User: How can a small helical binder cover a protein surface that mixes greasy side chains, acidic groups and exposed backbone, without leaving polar atoms unsatisfied?

The target is Immunity protein 26, possibly just one domain of it: MIDPADIRIGNYVWYYDYNMIEQAFQVEGIYNGYLYNTSLPQSKITLQKANPCILDLDLLRSFGFLAGDPAYQEDPDMYSLKYNRISSVHVKYSNHIFQPHTDSPIGLVPYGLPLVHVHQLQNWYHALTRDELEALY

The starting minibinder has 70 residues: SIAIAAILLLRQLKRGGPEQLAAFRRSYREFVRRHPEETRAVIERWRERRGDDPYARLVVDELARLLEEA

Structure prediction before any mutation:
């Protein structure tokens, strides 16, 4: 069950459609216990029927994160996304845990709580950059 | 965005869920009609980045088919 305090417009969740098939749902509106997206045949779902999308490497990569950046070659598990000419955000994937990292004088260090769900990744990225993640890959 | 829906379909196809392709088609036909530029962008990028994954090719083919209907 998704905590209503943790969901924002733009977040990705999923639900079972009328045929019990998993369907993605991007939140376009939130009102009175419902999530809305008018581009889908099921244009609203109750919050109780929404399921968090579990983050995995394929989803992380689809948002443009890449490991093996030469600037961070000391840790091949470090995934980074450049969001302007000089700045990146970083998530380390190790032991099935996605741990945000930040720059420090001693290199990249863990910062904040692990990310488990796609909407947590989205909200973390927005908080750091003021931009929205794009899932293009 | 249709990219996340495409990734979920990809995960379902790898698990051996053949009816998922038909369900995706029913659910996203209208979205593709209303957002053709976004759909085309996903197709192009998946062909570049996921071209050697046969399941990704099935997803791309379905998106392209929906785009042609639009």

Model: It needs nonpolar side chains that fit the greasy parts, and polar partners for groups that lose their water. Here, binder helix 1 lies against target Y12, A24, L59 and F63, with arginines reaching the acidic E22 and D56. Helix 2 meets the region around target I21, while helix 3 meets target D58 and the terminal Y137.

All structures and outcomes here are model predictions, untested by experiment. Each step mutates the binder and is compared with the parent sequence, the best so far, which carries on unless I say it is replaced.

User: Take A3F, R26D and R50Y. A3 rests on target A135, R26 grazes target N19 and P41, and R50 forms a salt bridge with target D58. What happens?

Model: Predicted affinity is far lower, and the binder has no reliable placement. A phenyl ring may crowd the space an alanine occupied, but the three mutations cannot be separated.

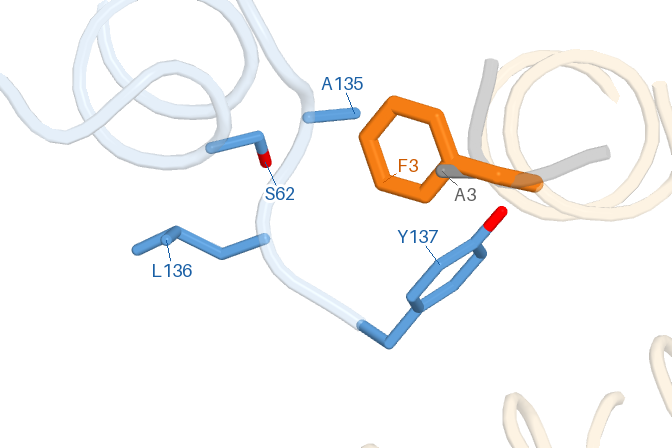
A3F near target S62, A135, L136 and Y137, with the old side chain gray, the new one orange and target residues blue. Here and below, any dashes link polar atoms that lie close in one sampled model; the discussion ignores those that don't recur across predictions.

User: What about L10R, E19P and F24E? The old residues only brush target D58, I21 and Q23, respectively.

Model: Predicted binding is greatly reduced, with no dependable pose. Such faint contacts hardly explain that. Charging two hydrophobic positions and putting proline in helix 2 may disturb the binder's own fold.

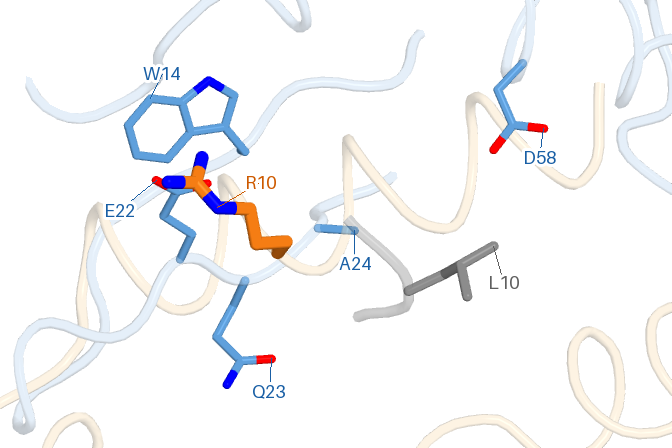
L10R, overlaid on the parent's pose, with target W14, E22, Q23, A24 and D58.

User: I4 nestles among target Y12, L59, F63 and A135, and R50 pairs with target D58. How do I4A and R50M fare?

Model: They are far inferior by the score, and the complex is uncertain. Alanine probably leaves the hydrophobic patch underfilled, while methionine offers the aspartate no good polar partner. Either could matter.

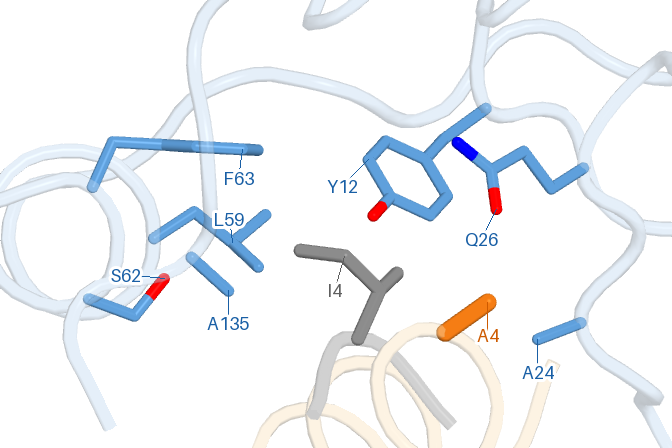
I4A among target Y12, A24, L59, F63 and A135.

User: And I7S with F31L? I7 leans on target L59, and F31 hardly reaches target S39.

Model: Predicted affinity is lower. S7 still touches L59 and adds a hydrogen bond to target S62, while L31 stays marginal. Binder S1 loses target Y12, and the R50 salt bridge disappears. The new hydrogen bond may be poor compensation for isoleucine's nonpolar surface.

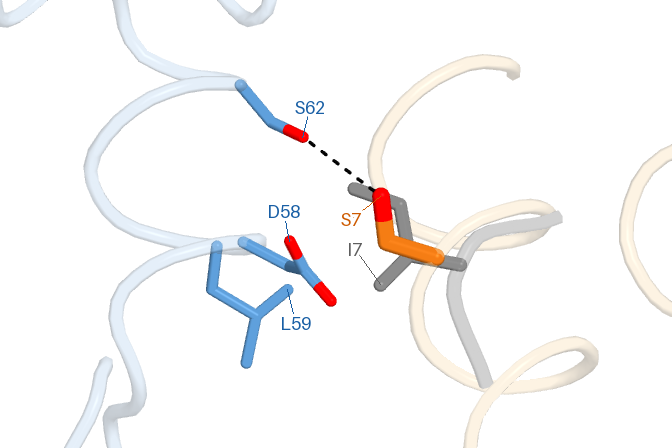
I7S beside target D58, L59 and S62.

User: Suppose L10Y accompanies R50M. L10 skims target D58, the salt-bridge partner of R50.

Model: The model cannot place this binder with confidence, and predicted binding is sharply reduced. Both R50M variants fare badly, suggesting that D58 needs a polar partner, though neither isolates the mutation.

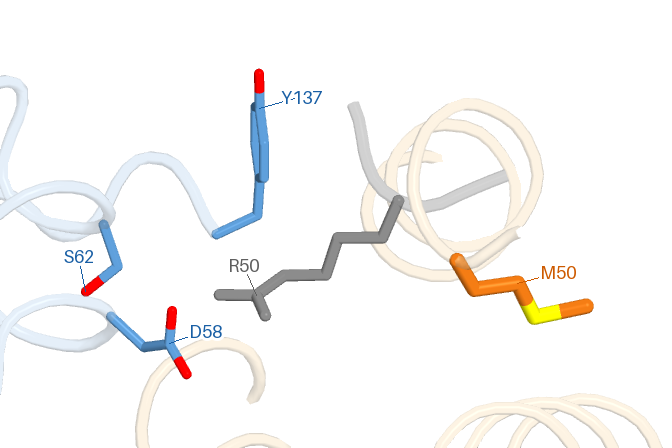
R50M with target D58, S62 and Y137.

User: What do A3G and R34H do? A3 sits against target A135, and R34 lightly touches target T38 and S39.

Model: Predicted binding is essentially unchanged. G3 barely reaches A135, and H34 has no lasting target contact. Neither original side chain seems to contribute much in this pose.

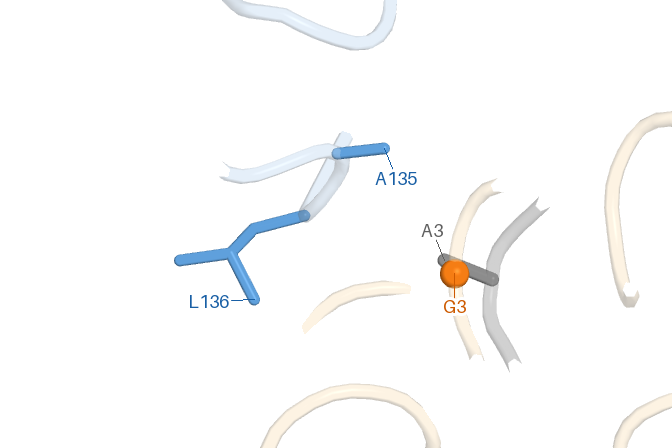
A3G next to target A135 and L136.

User: Consider R11E, Q20D and R45N. R11 has a salt bridge to target D56, Q20 lies on target I21, and R45 on target Y137.

Model: This variant is inferior by the score and lacks a trustworthy pose. All three mutations make the binder more negative against an acidic target. R11E is a natural suspect, since it could turn attraction to D56 into repulsion.

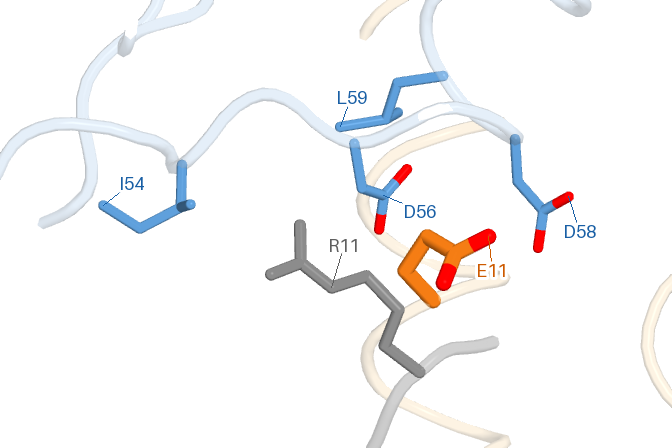
R11E with target I54, D56, D58 and L59.

User: How about A5S, F31L and R50Y? A5 just reaches target A24, F31 grazes target S39, and R50 has its salt bridge to target D58.

Model: Predicted affinity is much higher, and this becomes the parent sequence. The pose shifts. S5 hydrogen-bonds to the backbone of A24, Y50 both packs against and hydrogen-bonds to D58, and L31 brushes target Q23, L40 and P41.

Binder I4 gains target A24, L8 gains target W14, and Q12 gains a bond to the target M20 backbone. Binder S1 and Y28 give up their backbone hydrogen bonds, and Y28 leaves target L40.

Helix 1 plausibly sits better, and tyrosine's hydroxyl can serve D58 as methionine cannot. Still, F31L and R50Y each appear in an earlier losing variant, so the credit belongs to the combination.

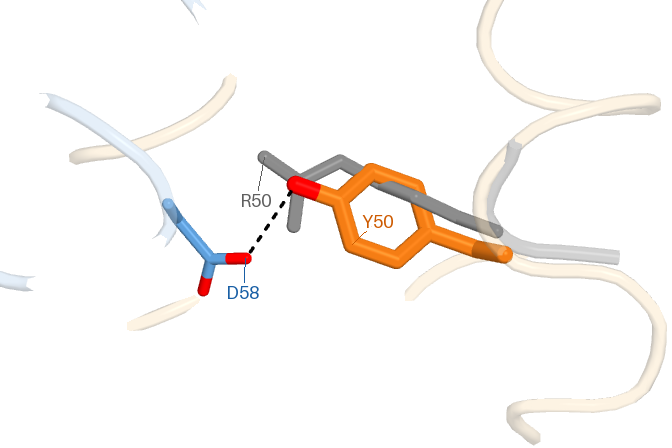
R50Y at target D58, with the old binder overlaid on the new pose.

User: On that parent, L8 covers target W14 and A24. Q12 bonds to the backbone of target M20 and E22 and packs against I21 and E22, while E30 touches target P41. What of L8G, Q12Y and E30L?

Model: Predicted binding is heavily reduced, leaving no credible pose. Glycine removes leucine's packing and tends to weaken a helix, and tyrosine probably cannot reproduce the glutamine amide's hydrogen bonds.

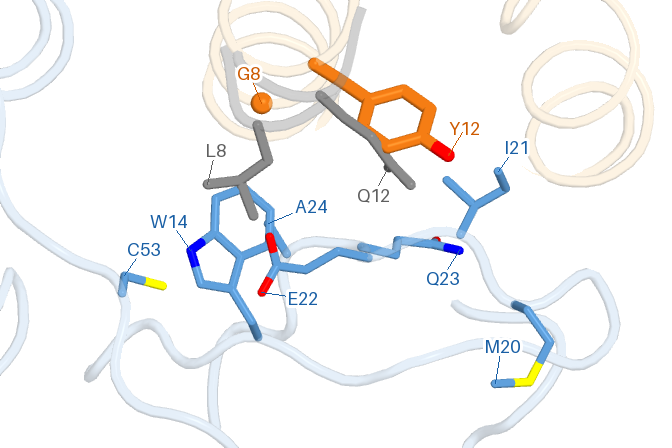
Q12Y and L8G facing target W14, M20, I21, E22 and A24.

User: And L8Y, R15M and Q20E? L8 has those same contacts, R15 forms a salt bridge with target E22, and Q20 now scarcely touches target I21.

Model: By the score, the variant is far inferior, and its placement is unresolved. Position 8 may need a medium-sized hydrophobe, with glycine too small and tyrosine too large. Losing the salt bridge while adding an acid could also explain it.

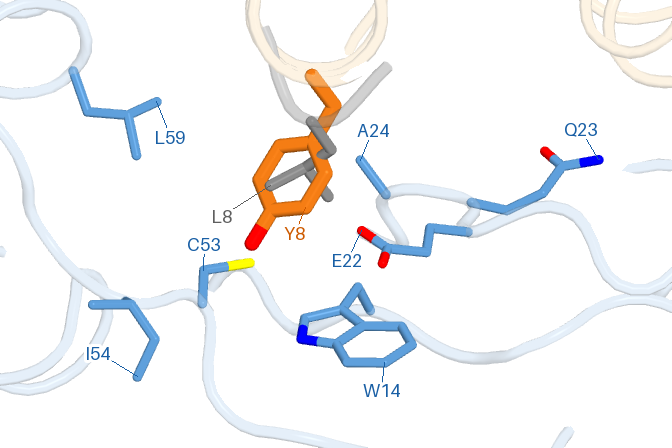
L8Y near target W14, E22, A24 and L59.

User: Next come A3I, R34M and E38A. A3 and E38 both touch target Y137, while R34 bonds to the target L40 backbone and rests on P41.

Model: Predicted affinity stays about level, so the parent stands. I3 spreads over target A135, L136 and Y137, M34 lies along target S39, L40 and P41, and A38 keeps Y137. Binder Y28 and L31 gain contacts, but I4 loses target A135 and R49 its bond to target S62. Gains and losses may simply cancel.

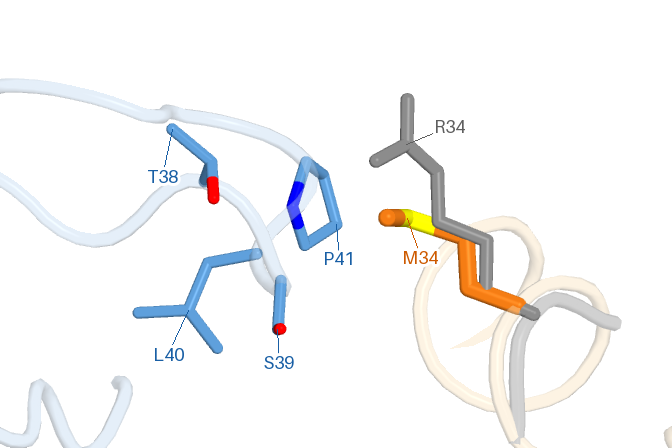
R34M along target T38, S39, L40 and P41.

User: What follows from I4A, I7L and Q12R? I4 fills the patch of target Y12, A24, L59, F63 and A135, I7 meets target D58 and L59, and Q12 holds the target backbone at M20 and E22.

Model: Predicted affinity is far lower, with no convincing pose. As with the earlier I4A variant, lost hydrophobic packing is a likely cause, although changing the shape at 7 and the hydrogen bonding at 12 could contribute.

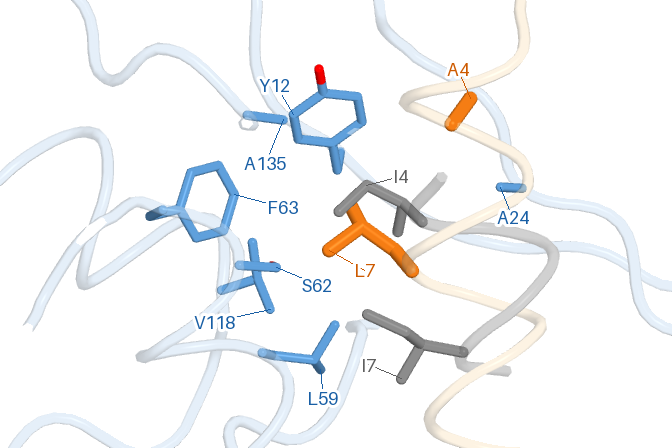
I4A and I7L with target Y12, A24, L59, S62, F63 and A135.

User: S5 and Q12 both hydrogen-bond to target backbone, at A24 and at M20 and E22 respectively, and Y28 packs against target Q23. What if they change through S5K, Q12M and Y28L?

Model: Predicted binding is severely reduced, and no pose is well supported. Methionine is close to glutamine in size but lacks its amide, and lysine is probably too long to replace serine. Every Q12 replacement so far fares badly, though always alongside other mutations.

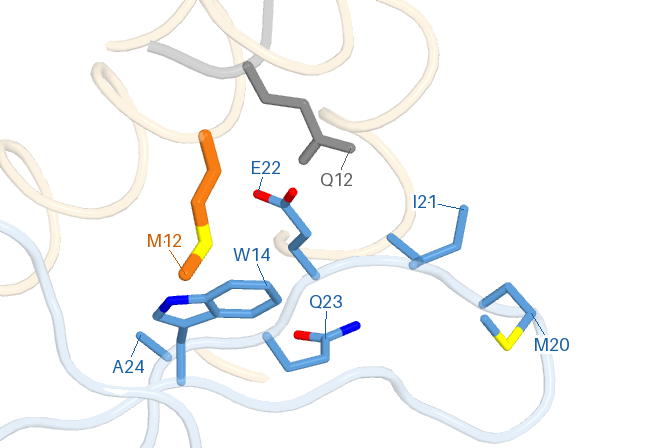
Q12M opposite target W14, M20, I21 and E22.

User: How does A3F do with F24Y? A3 touches target Y137, and F24 is barely in reach of target I21.

Model: It is far inferior by the score, without a reliable pose. Position 3 accepts glycine and isoleucine in other variants, so a rigid ring may be too bulky. The added hydroxyl at 24 could also upset the binder's packing.

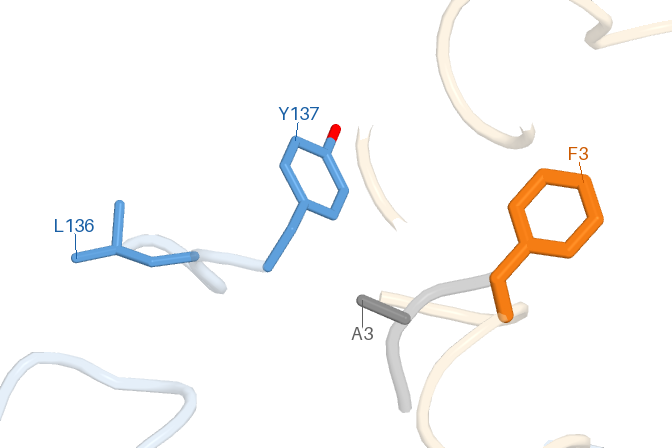
A3F, overlaid on the parent's pose, with target L136 and Y137.

User: What about L9F and R26D? L9 has no consistent target contact, and R26 hydrogen-bonds to target N19.

Model: Predicted binding is improved, and this is the new parent sequence. F9 packs against target I21, and D26 hydrogen-bonds to target Y18 as well as N19. Binder A23 gains N19, while Q12 loses its packing on I21.

The ring seems to reach hydrophobic surface that leucine misses, and the carboxylate suits the loop's hydrogen-bond donors. Their shares are unknown, but R26D evidently need not be harmful, despite appearing in the first step.

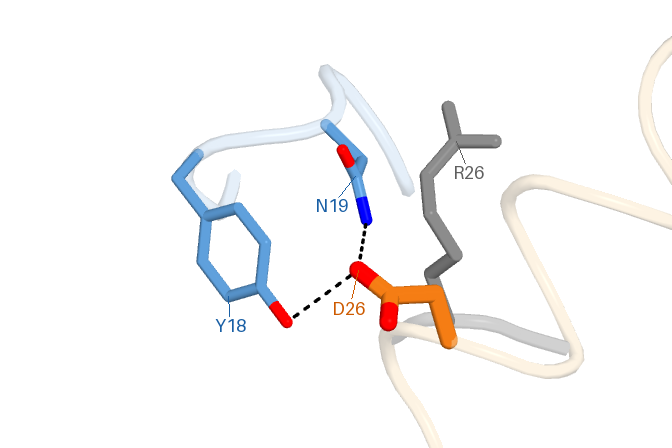
R26D beside target Y18 and N19.

User: From there, what do A3F and A41R give? Both alanines rest against target Y137.

Model: Predicted affinity is much lower. R41 keeps Y137, F3 packs against target S62, F63 and A135, and binder H35 gains packing on target S39. However, binder I4 loses target L59 and A135, and I7 loses target D58. The ring appears to push I4 out of part of its patch.

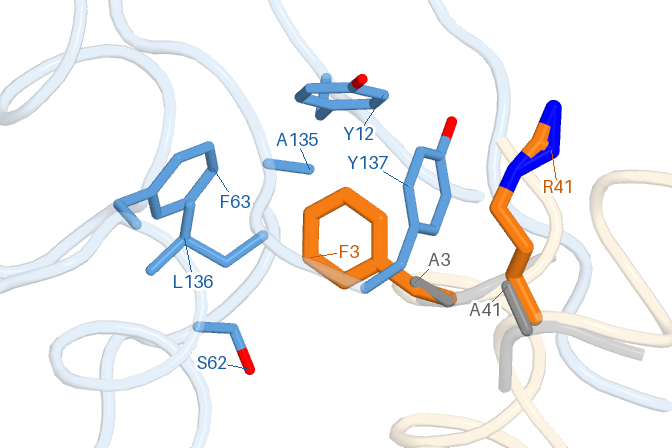
A3F and A41R with target Y12, S62, F63, A135 and Y137.

User: And A3F with F24Y on this parent? A3 still meets target Y137, and F24 grazes target I21.

Model: Predicted binding is greatly reduced. F3 contacts target Y12, S62, F63, A135 and Y137, and Y24 packs against I21. Binder L8, S27 and Y28 add contacts, but S1 loses target Y12, and I4 again loses target L59 and A135. A3F is never tested alone, yet the repeated displacement suggests that it gains its contacts at the expense of a better-fitting neighbor.

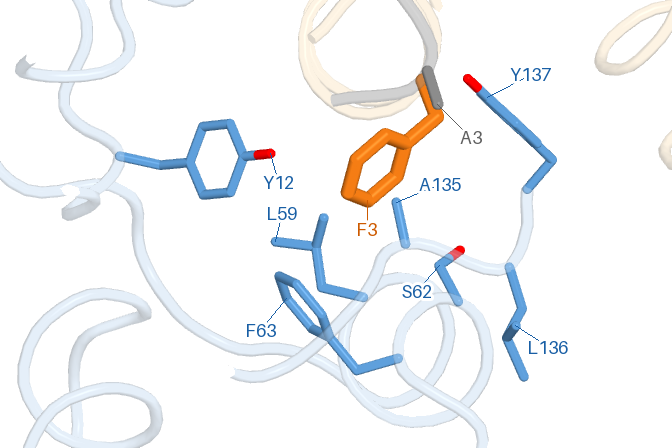
A3F among target Y12, L59, S62, F63, A135 and Y137.

User: Which design comes out best?

Model: The one carrying A5S, L9F, R26D, F31L and R50Y. Its interface is confidently modelled, and its predicted affinity is far higher than the starting design's.

Its sequence is: SIAISAILFLRQLKRGGPEQLAAFRDSYRELVRRHPEETRAVIERWRERYGDDPYARLVVDELARLLEEA

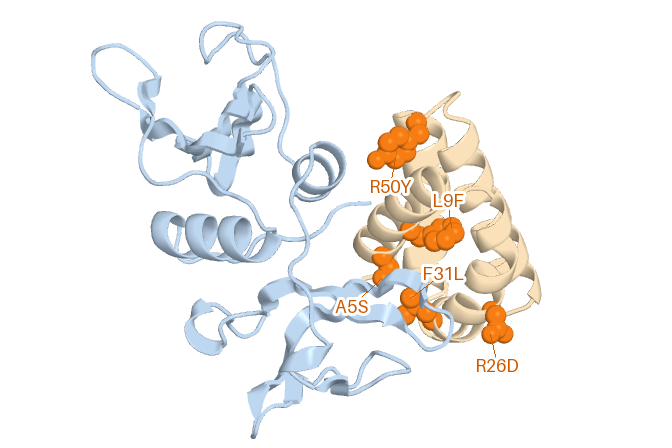
The whole final complex, with the target pale blue, the binder pale orange and side chains that differ from the start as orange spheres.

User: So what does this target want from a binder?

Model: The predictions favor a closely fitted helix 1, though grouped mutations make each preference an inference. Its center is aliphatic: binder I4 in the patch around target Y12, L59 and F63, I7 on target L59, and L8 on target W14 and A24. Alongside, a small hydroxyl at binder position 5 and an amide at 12 satisfy target backbone, while arginines at 11 and 15 pair with target D56 and E22.

Further out, they favor an aromatic ring at binder position 9 against target I21, an aspartate at 26 for target Y18 and N19, and a hydrogen-bond donor at 50 for target D58, with tyrosine in the best design. Binder positions 34 and 38 appear tolerant.

They disfavor phenylalanine at binder position 3, shrinking the hydrophobes at 4, 7 or 8, tyrosine at 8, replacing Q12, methionine at 50, and an acid facing target D56. Added bulk seems to pay only where it leaves the central packing intact.